# Nanobody design against the NHR domain of Neuralized-like protein 4

The target is the NHR domain of human Neuralized-like protein 4.

Target sequence: TLEFLENHGKNILLSNGNRTATRVASYNQGIVVINQPLVPQLLVQVRIDFLNRQWTSSLVLGVITCAPERLNFPASACALKRAAWLLRGRGVFHNGLKICEKFGPNLDTCPEGTILGLRLDSSGGLHLHVNGVDQGVAVPDVPQPCHALVDLYGQCEQVTIVNP

Starting nanobody, numbered sequentially rather than by an antibody scheme: QLQLVETGGGLVKPGGSLRLSCVVSGFTGRIYGSAWVRQAPGKELEWVSSIRDDDGKTYYEDSVKGRFTISTDNAKNTLYLQMSSLKPEDTAVYYCARLIEESDGRPRLHWGQGTQVTVSS

The predicted pose of the binder on its target:
Amino acid sequence: TLEFLENHGKNILLSNGNRTATRVASYNQGIVVINQPLVPQLLVQVRIDFLNRQWTSSLVLGVITCAPERLNFPASACALKRAAWLLRGRGVFHNGLKICEKFGPNLDTCPEGTILGLRLDSSGGLHLHVNGVDQGVAVPDVPQPCHALVDLYGQCEQVTIVNP
Amino acid sequence: QLQLVETGGGLVKPGGSLRLSCVVSGFTGRIYGSAWVRQAPGKELEWVSSIRDDDGKTYYEDSVKGRFTISTDNAKNTLYLQMSSLKPEDTAVYYCARLIEESDGRPRLHWGQGTQVTVSS
Repeated sequence: TLEFLENHGKNILLSNGNRTATRVASYNQGIVVINQPLVPQLLVQVRIDFLNRQWTSSLVLGVITCAPERLNFPASACALKRAAWLLRGRGVFHNGLKICEKFGPNLDTCPEGTILGLRLDSSGGLHLHVNGVDQGVAVPDVPQPCHALVDLYGQCEQVTIVNP
Repeated sequence: QLQLVETGGGLVKPGGSLRLSCVVSGFTGRIYGSAWVRQAPGKELEWVSSIRDDDGKTYYEDSVKGRFTISTDNAKNTLYLQMSSLKPEDTAVYYCARLIEESDGRPRLHWGQGTQVTVSS
């Protein structure tokens, strides 16, 4: 069963059998990680449950390629300097460096109810899905094993893992 | 209507103790978890402690570990924060945040209005 790992950002309260993550303070310290590594047949989906529009930036999605169970998370995912491939706003980032200016929709403008998905294809390409629609390959060759990561940053205060 | 009522704040000398309480009423679902969050003057909100309803597991910010104890009394729908060995840096407004099932079945975070804790000689 897909769940968020117990190792998470300190502002997170897990609930609903560890399938719902809620940020209870501030705008950061909201990193959560899915307990199973991505494999080609696995689509990991989260629904945006609650947003606070007072912030201009919103959640970050991506993958980490190091073991997440004992990792010390930084205050935000974009501060990860190794083993990270992230989607933020419209950009794609690797280890804190922007590698693509524009991919898919702007995550900062996704409304409540949006379902965001990540999967690997058979070539190691990382795909973003938005409300069930494949947006294509965001990252062409992600090292495995990797785990899906969500950073409940800024606007994003709650997400829930949903089944495809 | 759902209501959260916080009590127990006040003025206390360094080294003293306080117990904060937060009672929730007016809901029909379940409580999934609860947290205490504080805001010192001129600072951002800071998470202090959390407790999960499903297994009772507790979590603490490093600066309060060993001094503060979070607990619940599920029969009274009450969340507590027992604070001891209080320091001037614990001065803040303390908010109760409780994750409560709404009529649509989704957990939603609800906040109290806060209670002032002042640690001063």

All structures and binding changes here are a model's predictions, not measurements.

## The CDR3 and CDR1 contacts

The first mutant, R106W in CDR3, is predicted to impair binding. The binder's Arg106 forms a salt bridge with target Asp49, although it also lies near the positive charge of target Arg47. With tryptophan, the model cannot place the nanobody reliably, perhaps because the broad ring is hard to accommodate. The starting design remains the current lead.

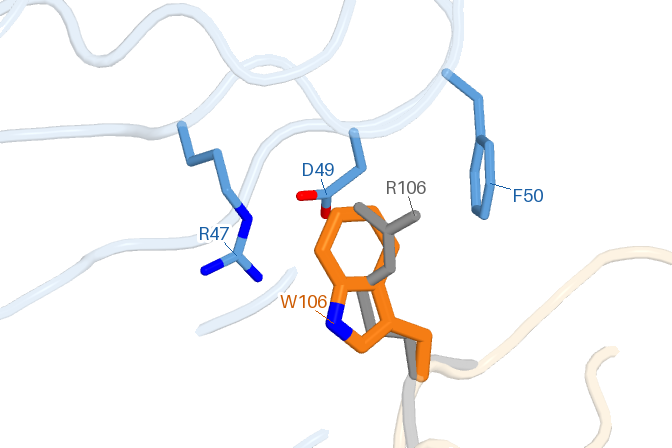
R106W, with the old side chain in gray, the new one in orange, and target Arg47, Asp49 and Phe50 in blue. Each close-up shows one of several predicted models, with close polar atoms joined by dashes; only those that persist from model to model count as bonds in the text.

With Y32Q in CDR1, computed binding goes up sharply. Tyr32 simply rests against target Ser15, whereas glutamine keeps that contact and adds a hydrogen bond. A flexible amide probably suits this small polar partner better than a rigid ring does. This mutant becomes the current lead.

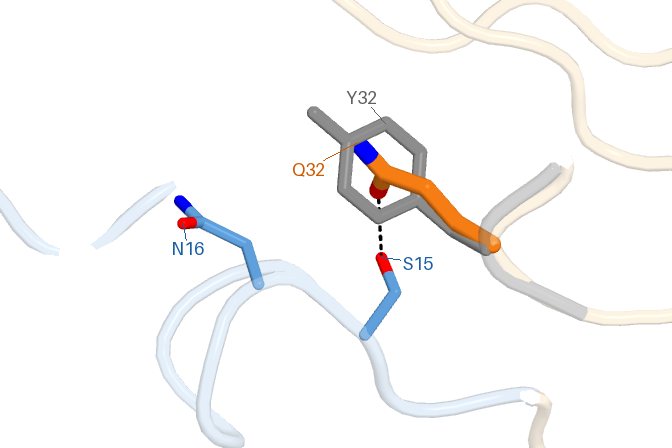
Y32Q beside target Ser15 and Asn16.

The CDR3 replacement L99M makes the nanobody far less likely to bind, by the model. Leu99 sits against Leu13 and Thr22 on the target's strands, and methionine leaves the binding arrangement uncertain. Both side chains are hydrophobic, so leucine's branched shape may be what matters. Leu99 stays.

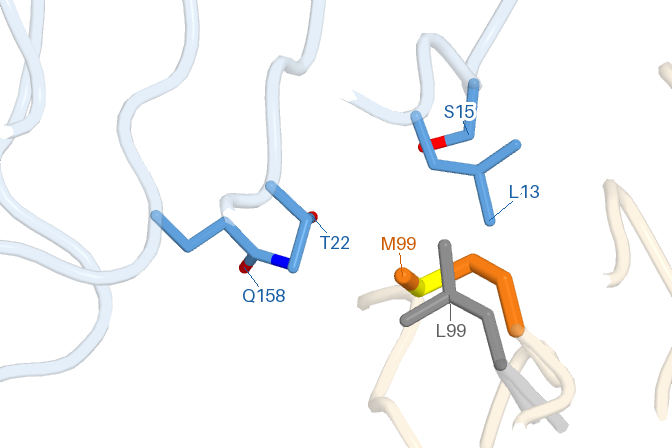
L99M with target Leu13, Ser15, Thr22 and Gln158.

Back in CDR1, the modelled interface deteriorates with Q32K. Lysine only grazes target Ser15, giving up glutamine's hydrogen bond. Elsewhere, binder Glu61 loses its salt bridge to target Lys10, and gains such as a hydrogen bond from binder Glu44 to target Ser26 apparently do not compensate. Gln32 is retained.

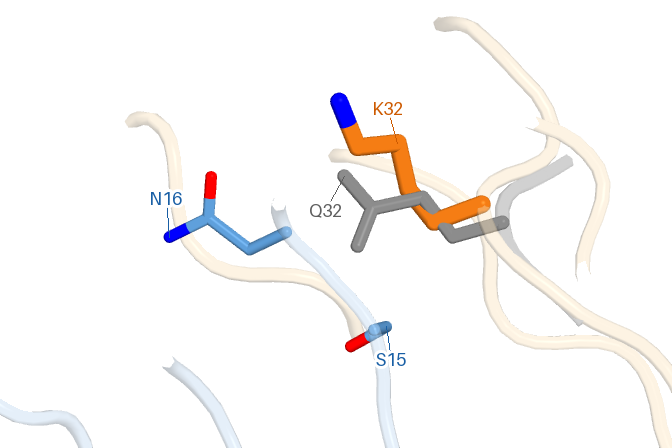
Q32K beside target Ser15 and Asn16.

L99Y is predicted to impair binding severely. Leucine's contacts with target Leu13 and Thr22 give way to a complex too uncertain to interpret. A large ring with a polar tip may fit this spot poorly, and the current lead is unchanged.

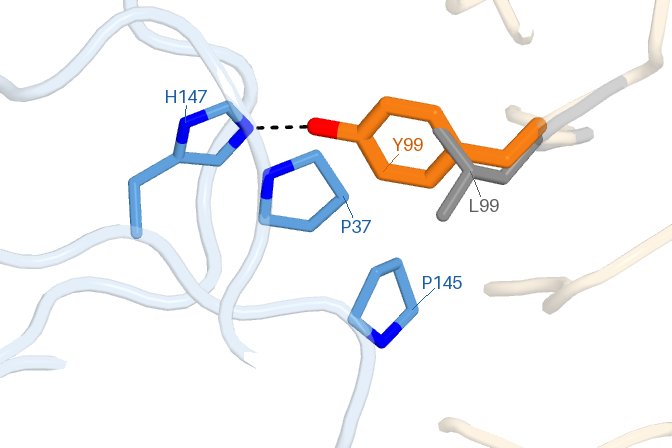
L99Y, with the old binder overlaid on the new pose and target Pro37, Pro145 and His147 drawn.

## CDR2 and the neighbouring target strands

The double mutant R52K+Y59Q, in CDR2, improves the modelled interface. Lys52 preserves arginine's salt bridge to target Glu6 and its hydrogen bond to target Asn18. Gln59 gives up tyrosine's hydrogen bond to Glu6 and only brushes the target. These contacts do not explain the gain, and neither replacement can be credited alone. Both are carried forward.

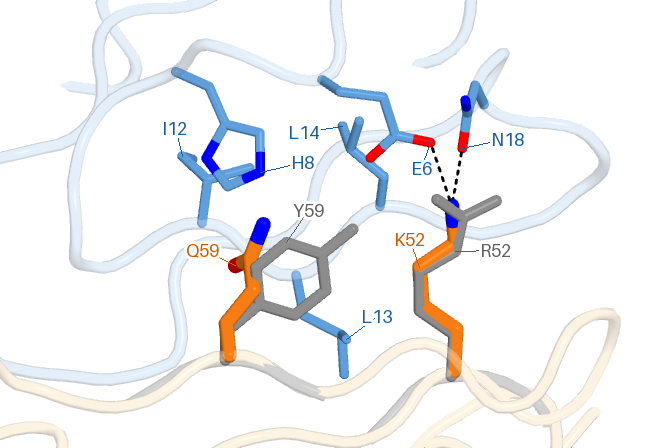
R52K+Y59Q with target residues including Glu6, His8, Ile12 and Asn18.

With L99T in CDR3, computed binding goes down steeply. Threonine is shorter and more polar than leucine, and it scarcely reaches target Leu13 and Thr22. Binder Gln32 also moves its hydrogen bond from target Ser15 to the backbone of target Asn16, but lost hydrophobic packing seems the likelier cause. The current lead keeps leucine.

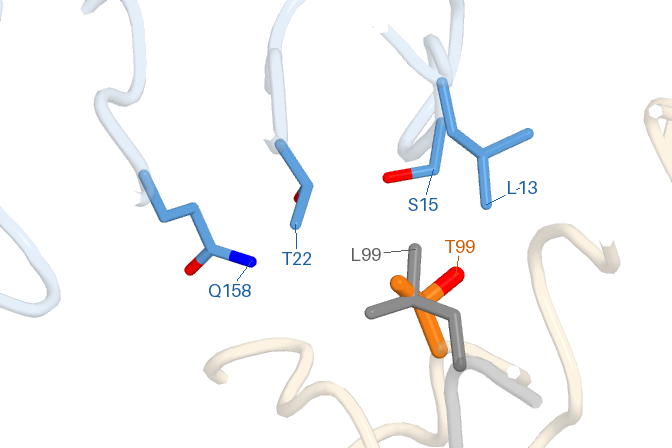
L99T with target Leu13, Ser15, Thr22 and Gln158.

Further along CDR3, P107I is predicted to improve binding. Isoleucine keeps proline's backbone hydrogen bond to target Gln158 and adds contact with target Asn16. Binder Arg106 now lies against target Phe50, clear of the like charge on target Arg47, while binder Gln32 shifts its hydrogen bond from target Ser15 to the Asn16 backbone. The benefit may come from both the added packing and these adjustments. Ile107 joins the current lead.

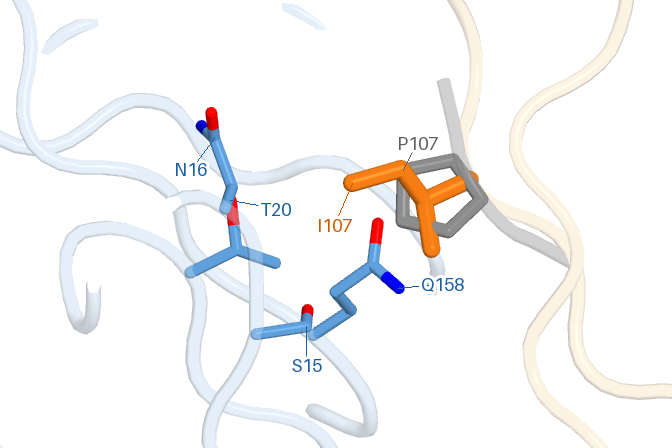
P107I with target Ser15, Asn16, Thr20 and Gln158.

The CDR2 reversion K52R leaves computed binding about the same. Either side chain forms the salt bridge with target Glu6 and the hydrogen bond to target Asn18, suggesting that a long, positively charged donor is sufficient here. Lys52 stays.

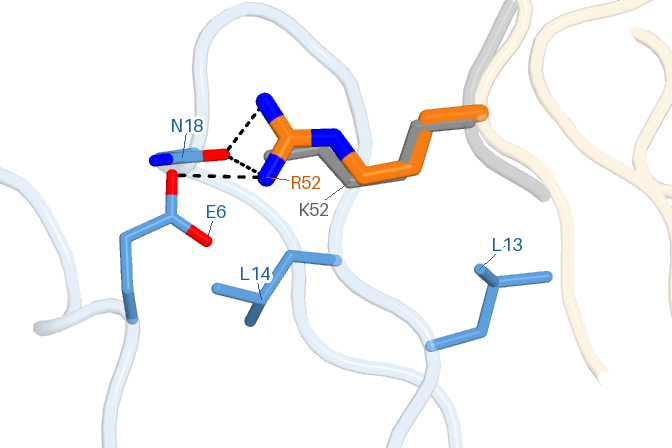
K52R with target Glu6, Leu13, Leu14 and Asn18.

## Around target Asn16, Phe50 and Leu13

The CDR1 mutant Q32H is less likely to bind, by the model. Histidine loses glutamine's hydrogen bond to the backbone of target Asn16 and makes only marginal contact there. Although histidine can form hydrogen bonds, its ring probably lacks the reach and freedom to make this one. The replacement is dropped.

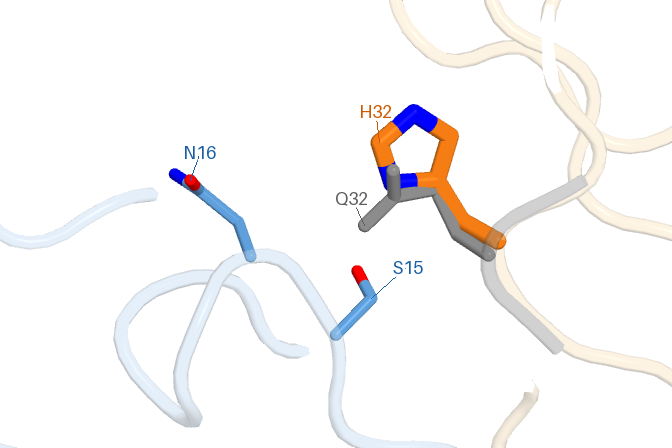
Q32H beside target Ser15 and Asn16.

R106V, in CDR3, has little effect on predicted binding. In the current lead, Arg106 hydrogen-bonds to the backbone of target Asp49 and leans on target Phe50. Valine keeps only the Phe50 contact, so the charge and hydrogen bond appear dispensable in this background. With no clear gain, arginine remains.

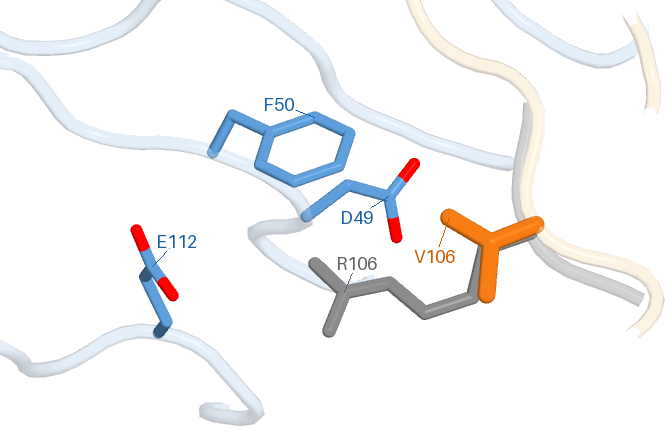
R106V with target Asp49, Phe50 and Glu112.

Computed binding goes down with Q59Y+I107L, which spans CDR2 and CDR3. Tyr59 regains its hydrogen bond to target Glu6, but binder Lys57 loses its salt bridge to that residue. Leu107 holds the backbone bond to target Gln158 yet loses the contact with target Asn16, and binder Gln32 loses its hydrogen bond there too. This mutant alone cannot show which replacement is responsible, and neither is kept.

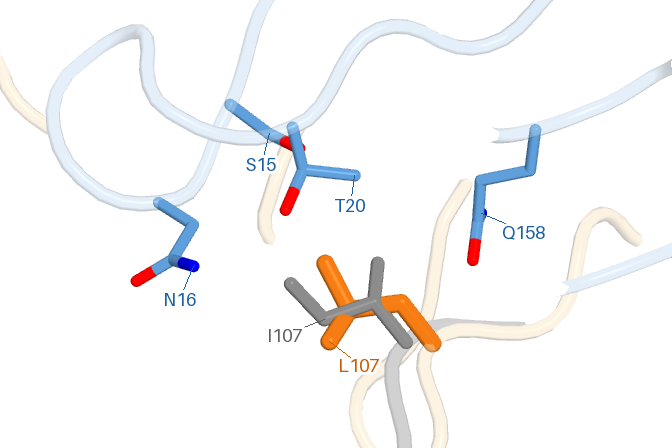
I107L with target Ser15, Asn16, Thr20 and Gln158.

In CDR1, G33A is about as likely to bind as the current lead, by the model. Alanine's methyl group meets target Leu13, which glycine hardly reaches, while binder Arg108 loses contact with target Phe50. There seems to be room for a methyl group but no net benefit, so Gly33 stays.

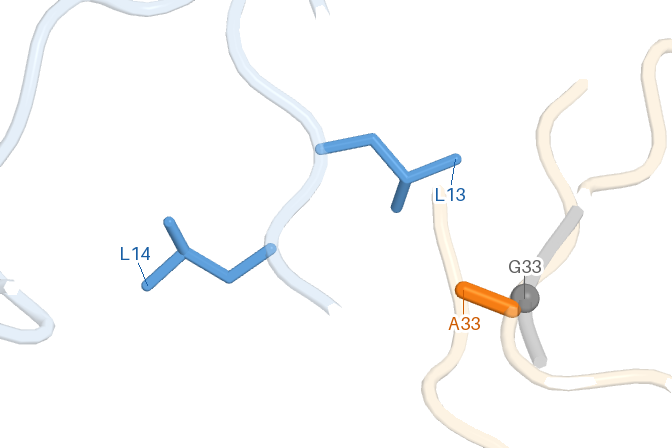
G33A beside target Leu13 and Leu14.

## Target Glu6, Phe50 and the Ser15 edge

Q59Y alone leaves predicted binding essentially unchanged. Tyrosine replaces glutamine's glancing contacts with a hydrogen bond to target Glu6, perhaps worth little where water competes for the same groups. This result points to I107L, alone or in combination, as the source of the earlier double mutant's decline. Gln59 is retained.

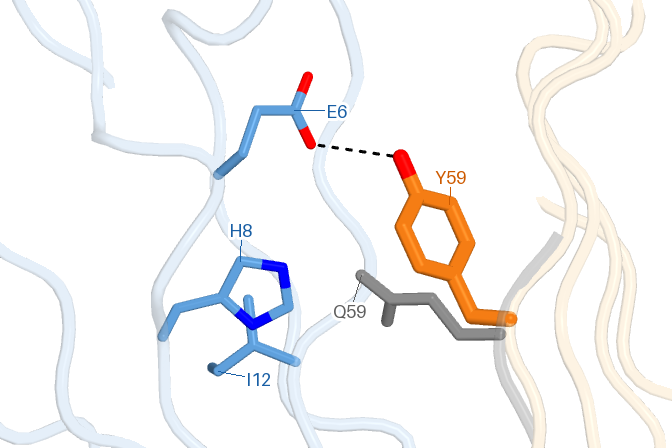
Q59Y with target Glu6, His8 and Ile12.

With R106I, computed binding holds steady. Like valine, isoleucine gives up the hydrogen bond to the backbone of target Asp49 while staying against target Phe50. An aliphatic surface seems adequate beside that aromatic ring, but it does not displace arginine from the current lead.

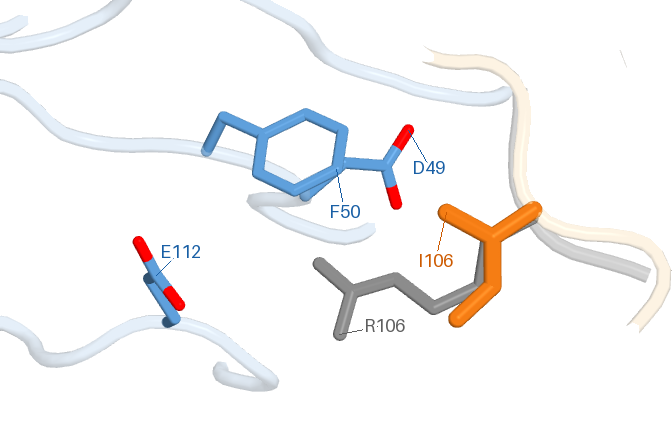
R106I with target Asp49, Phe50 and Glu112.

At the next position, I107F neither improves nor impairs the modelled interface appreciably. Phenylalanine covers target Ser15 as well as Asn16 and keeps the backbone bond to target Gln158. That extra contact may be offset as binder Gln32 loses its hydrogen bond and binder Leu99 loses contact with target Thr22. Ile107 stays.

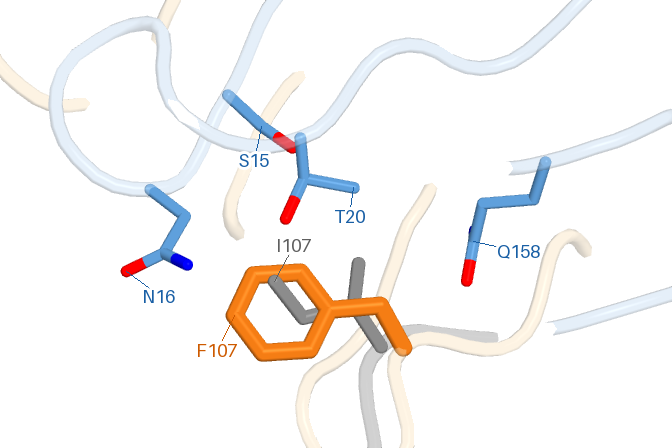
I107F with target Ser15, Asn16, Thr20 and Gln158.

Q32Y+Q59Y restores two starting tyrosines and is predicted to impair binding greatly. Tyr59 again bonds to target Glu6, while Tyr32 trades the hydrogen bond to target Asn16 for simple contact with target Ser15. Because Q59Y alone is neutral, suspicion falls on position 32. The pair is discarded.

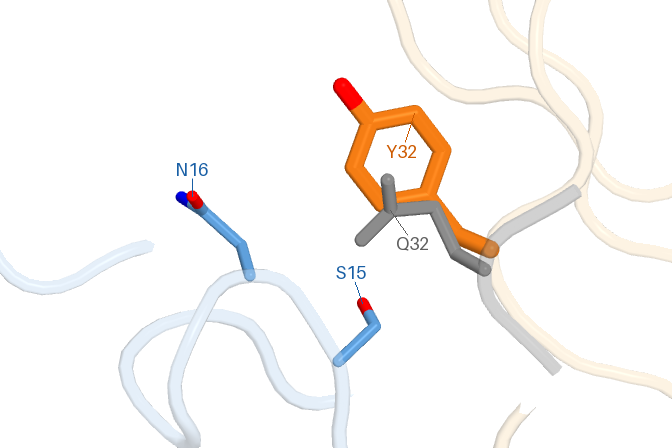
Q32Y in the double mutant, beside target Ser15 and Asn16.

With Q32Y alone, the modelled interface deteriorates sharply. Tyrosine loses the bond to the backbone of target Asn16 and only skims target Ser15, while binder Arg106 lets go of target Asp49 and Phe50. This replacement is therefore enough to cause a large predicted loss, and the current lead stands.

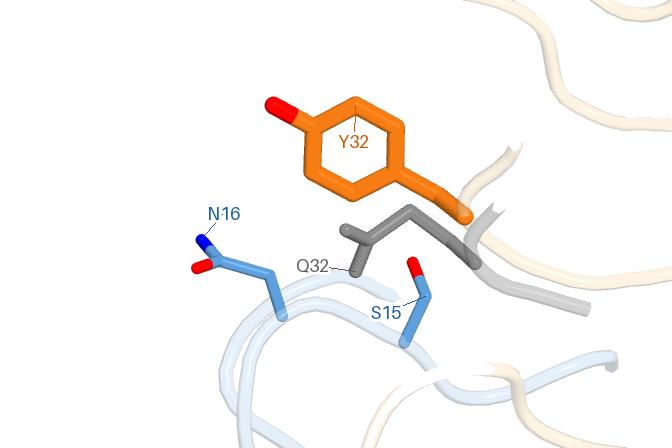
Q32Y as a single replacement, beside target Ser15 and Asn16.

## The whole interface

The best design carries Y32Q+R52K+Y59Q+P107I. By the model, it is far more likely to bind than the starting nanobody, and its interface is predicted with confidence.

Final sequence: QLQLVETGGGLVKPGGSLRLSCVVSGFTGRIQGSAWVRQAPGKELEWVSSIKDDDGKTQYEDSVKGRFTISTDNAKNTLYLQMSSLKPEDTAVYYCARLIEESDGRIRLHWGQGTQVTVSS

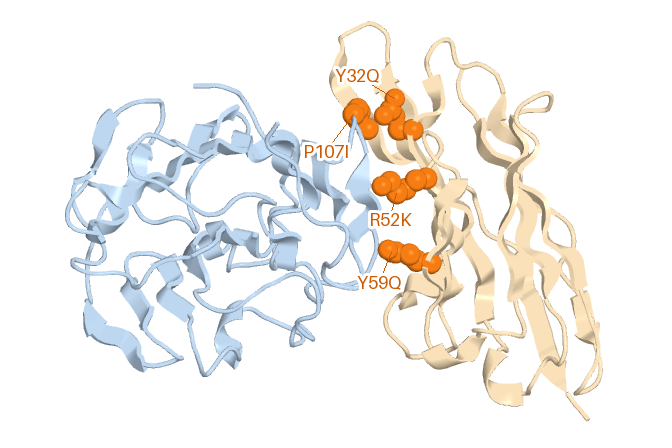
The final complex, with the target in pale blue, the binder in pale orange and the side chains that differ from the start as orange spheres.

The predictions are most demanding at binder positions 32 and 99. At 32 they favor glutamine, whose amide can hydrogen-bond to target Ser15 or the Asn16 backbone, over lysine, histidine and especially tyrosine. At 99 they favor leucine against target Leu13 and Thr22, and strongly disfavor methionine, tyrosine and threonine.

At binder position 107, they favor a hydrophobic side chain that reaches target Asn16, either isoleucine or phenylalanine, with the backbone bonded to target Gln158. Proline, and probably leucine, serve less well. Position 106 accepts arginine, valine or isoleucine beside target Phe50, whereas tryptophan, tested only in the starting design, is disfavored.

In CDR2, lysine and arginine at 52 pair about equally well with target Glu6, and position 59 accepts glutamine or tyrosine. The final model also places binder Lys57 at target Glu6, binder Trp47 and Glu61 at target Lys10, and binder Leu109 and Trp111 at target Val24, although no mutant tests these contacts. Above all, the predictions favor keeping a flexible amide at 32 and a closely fitting leucine at 99, and avoiding tyrosine at either position.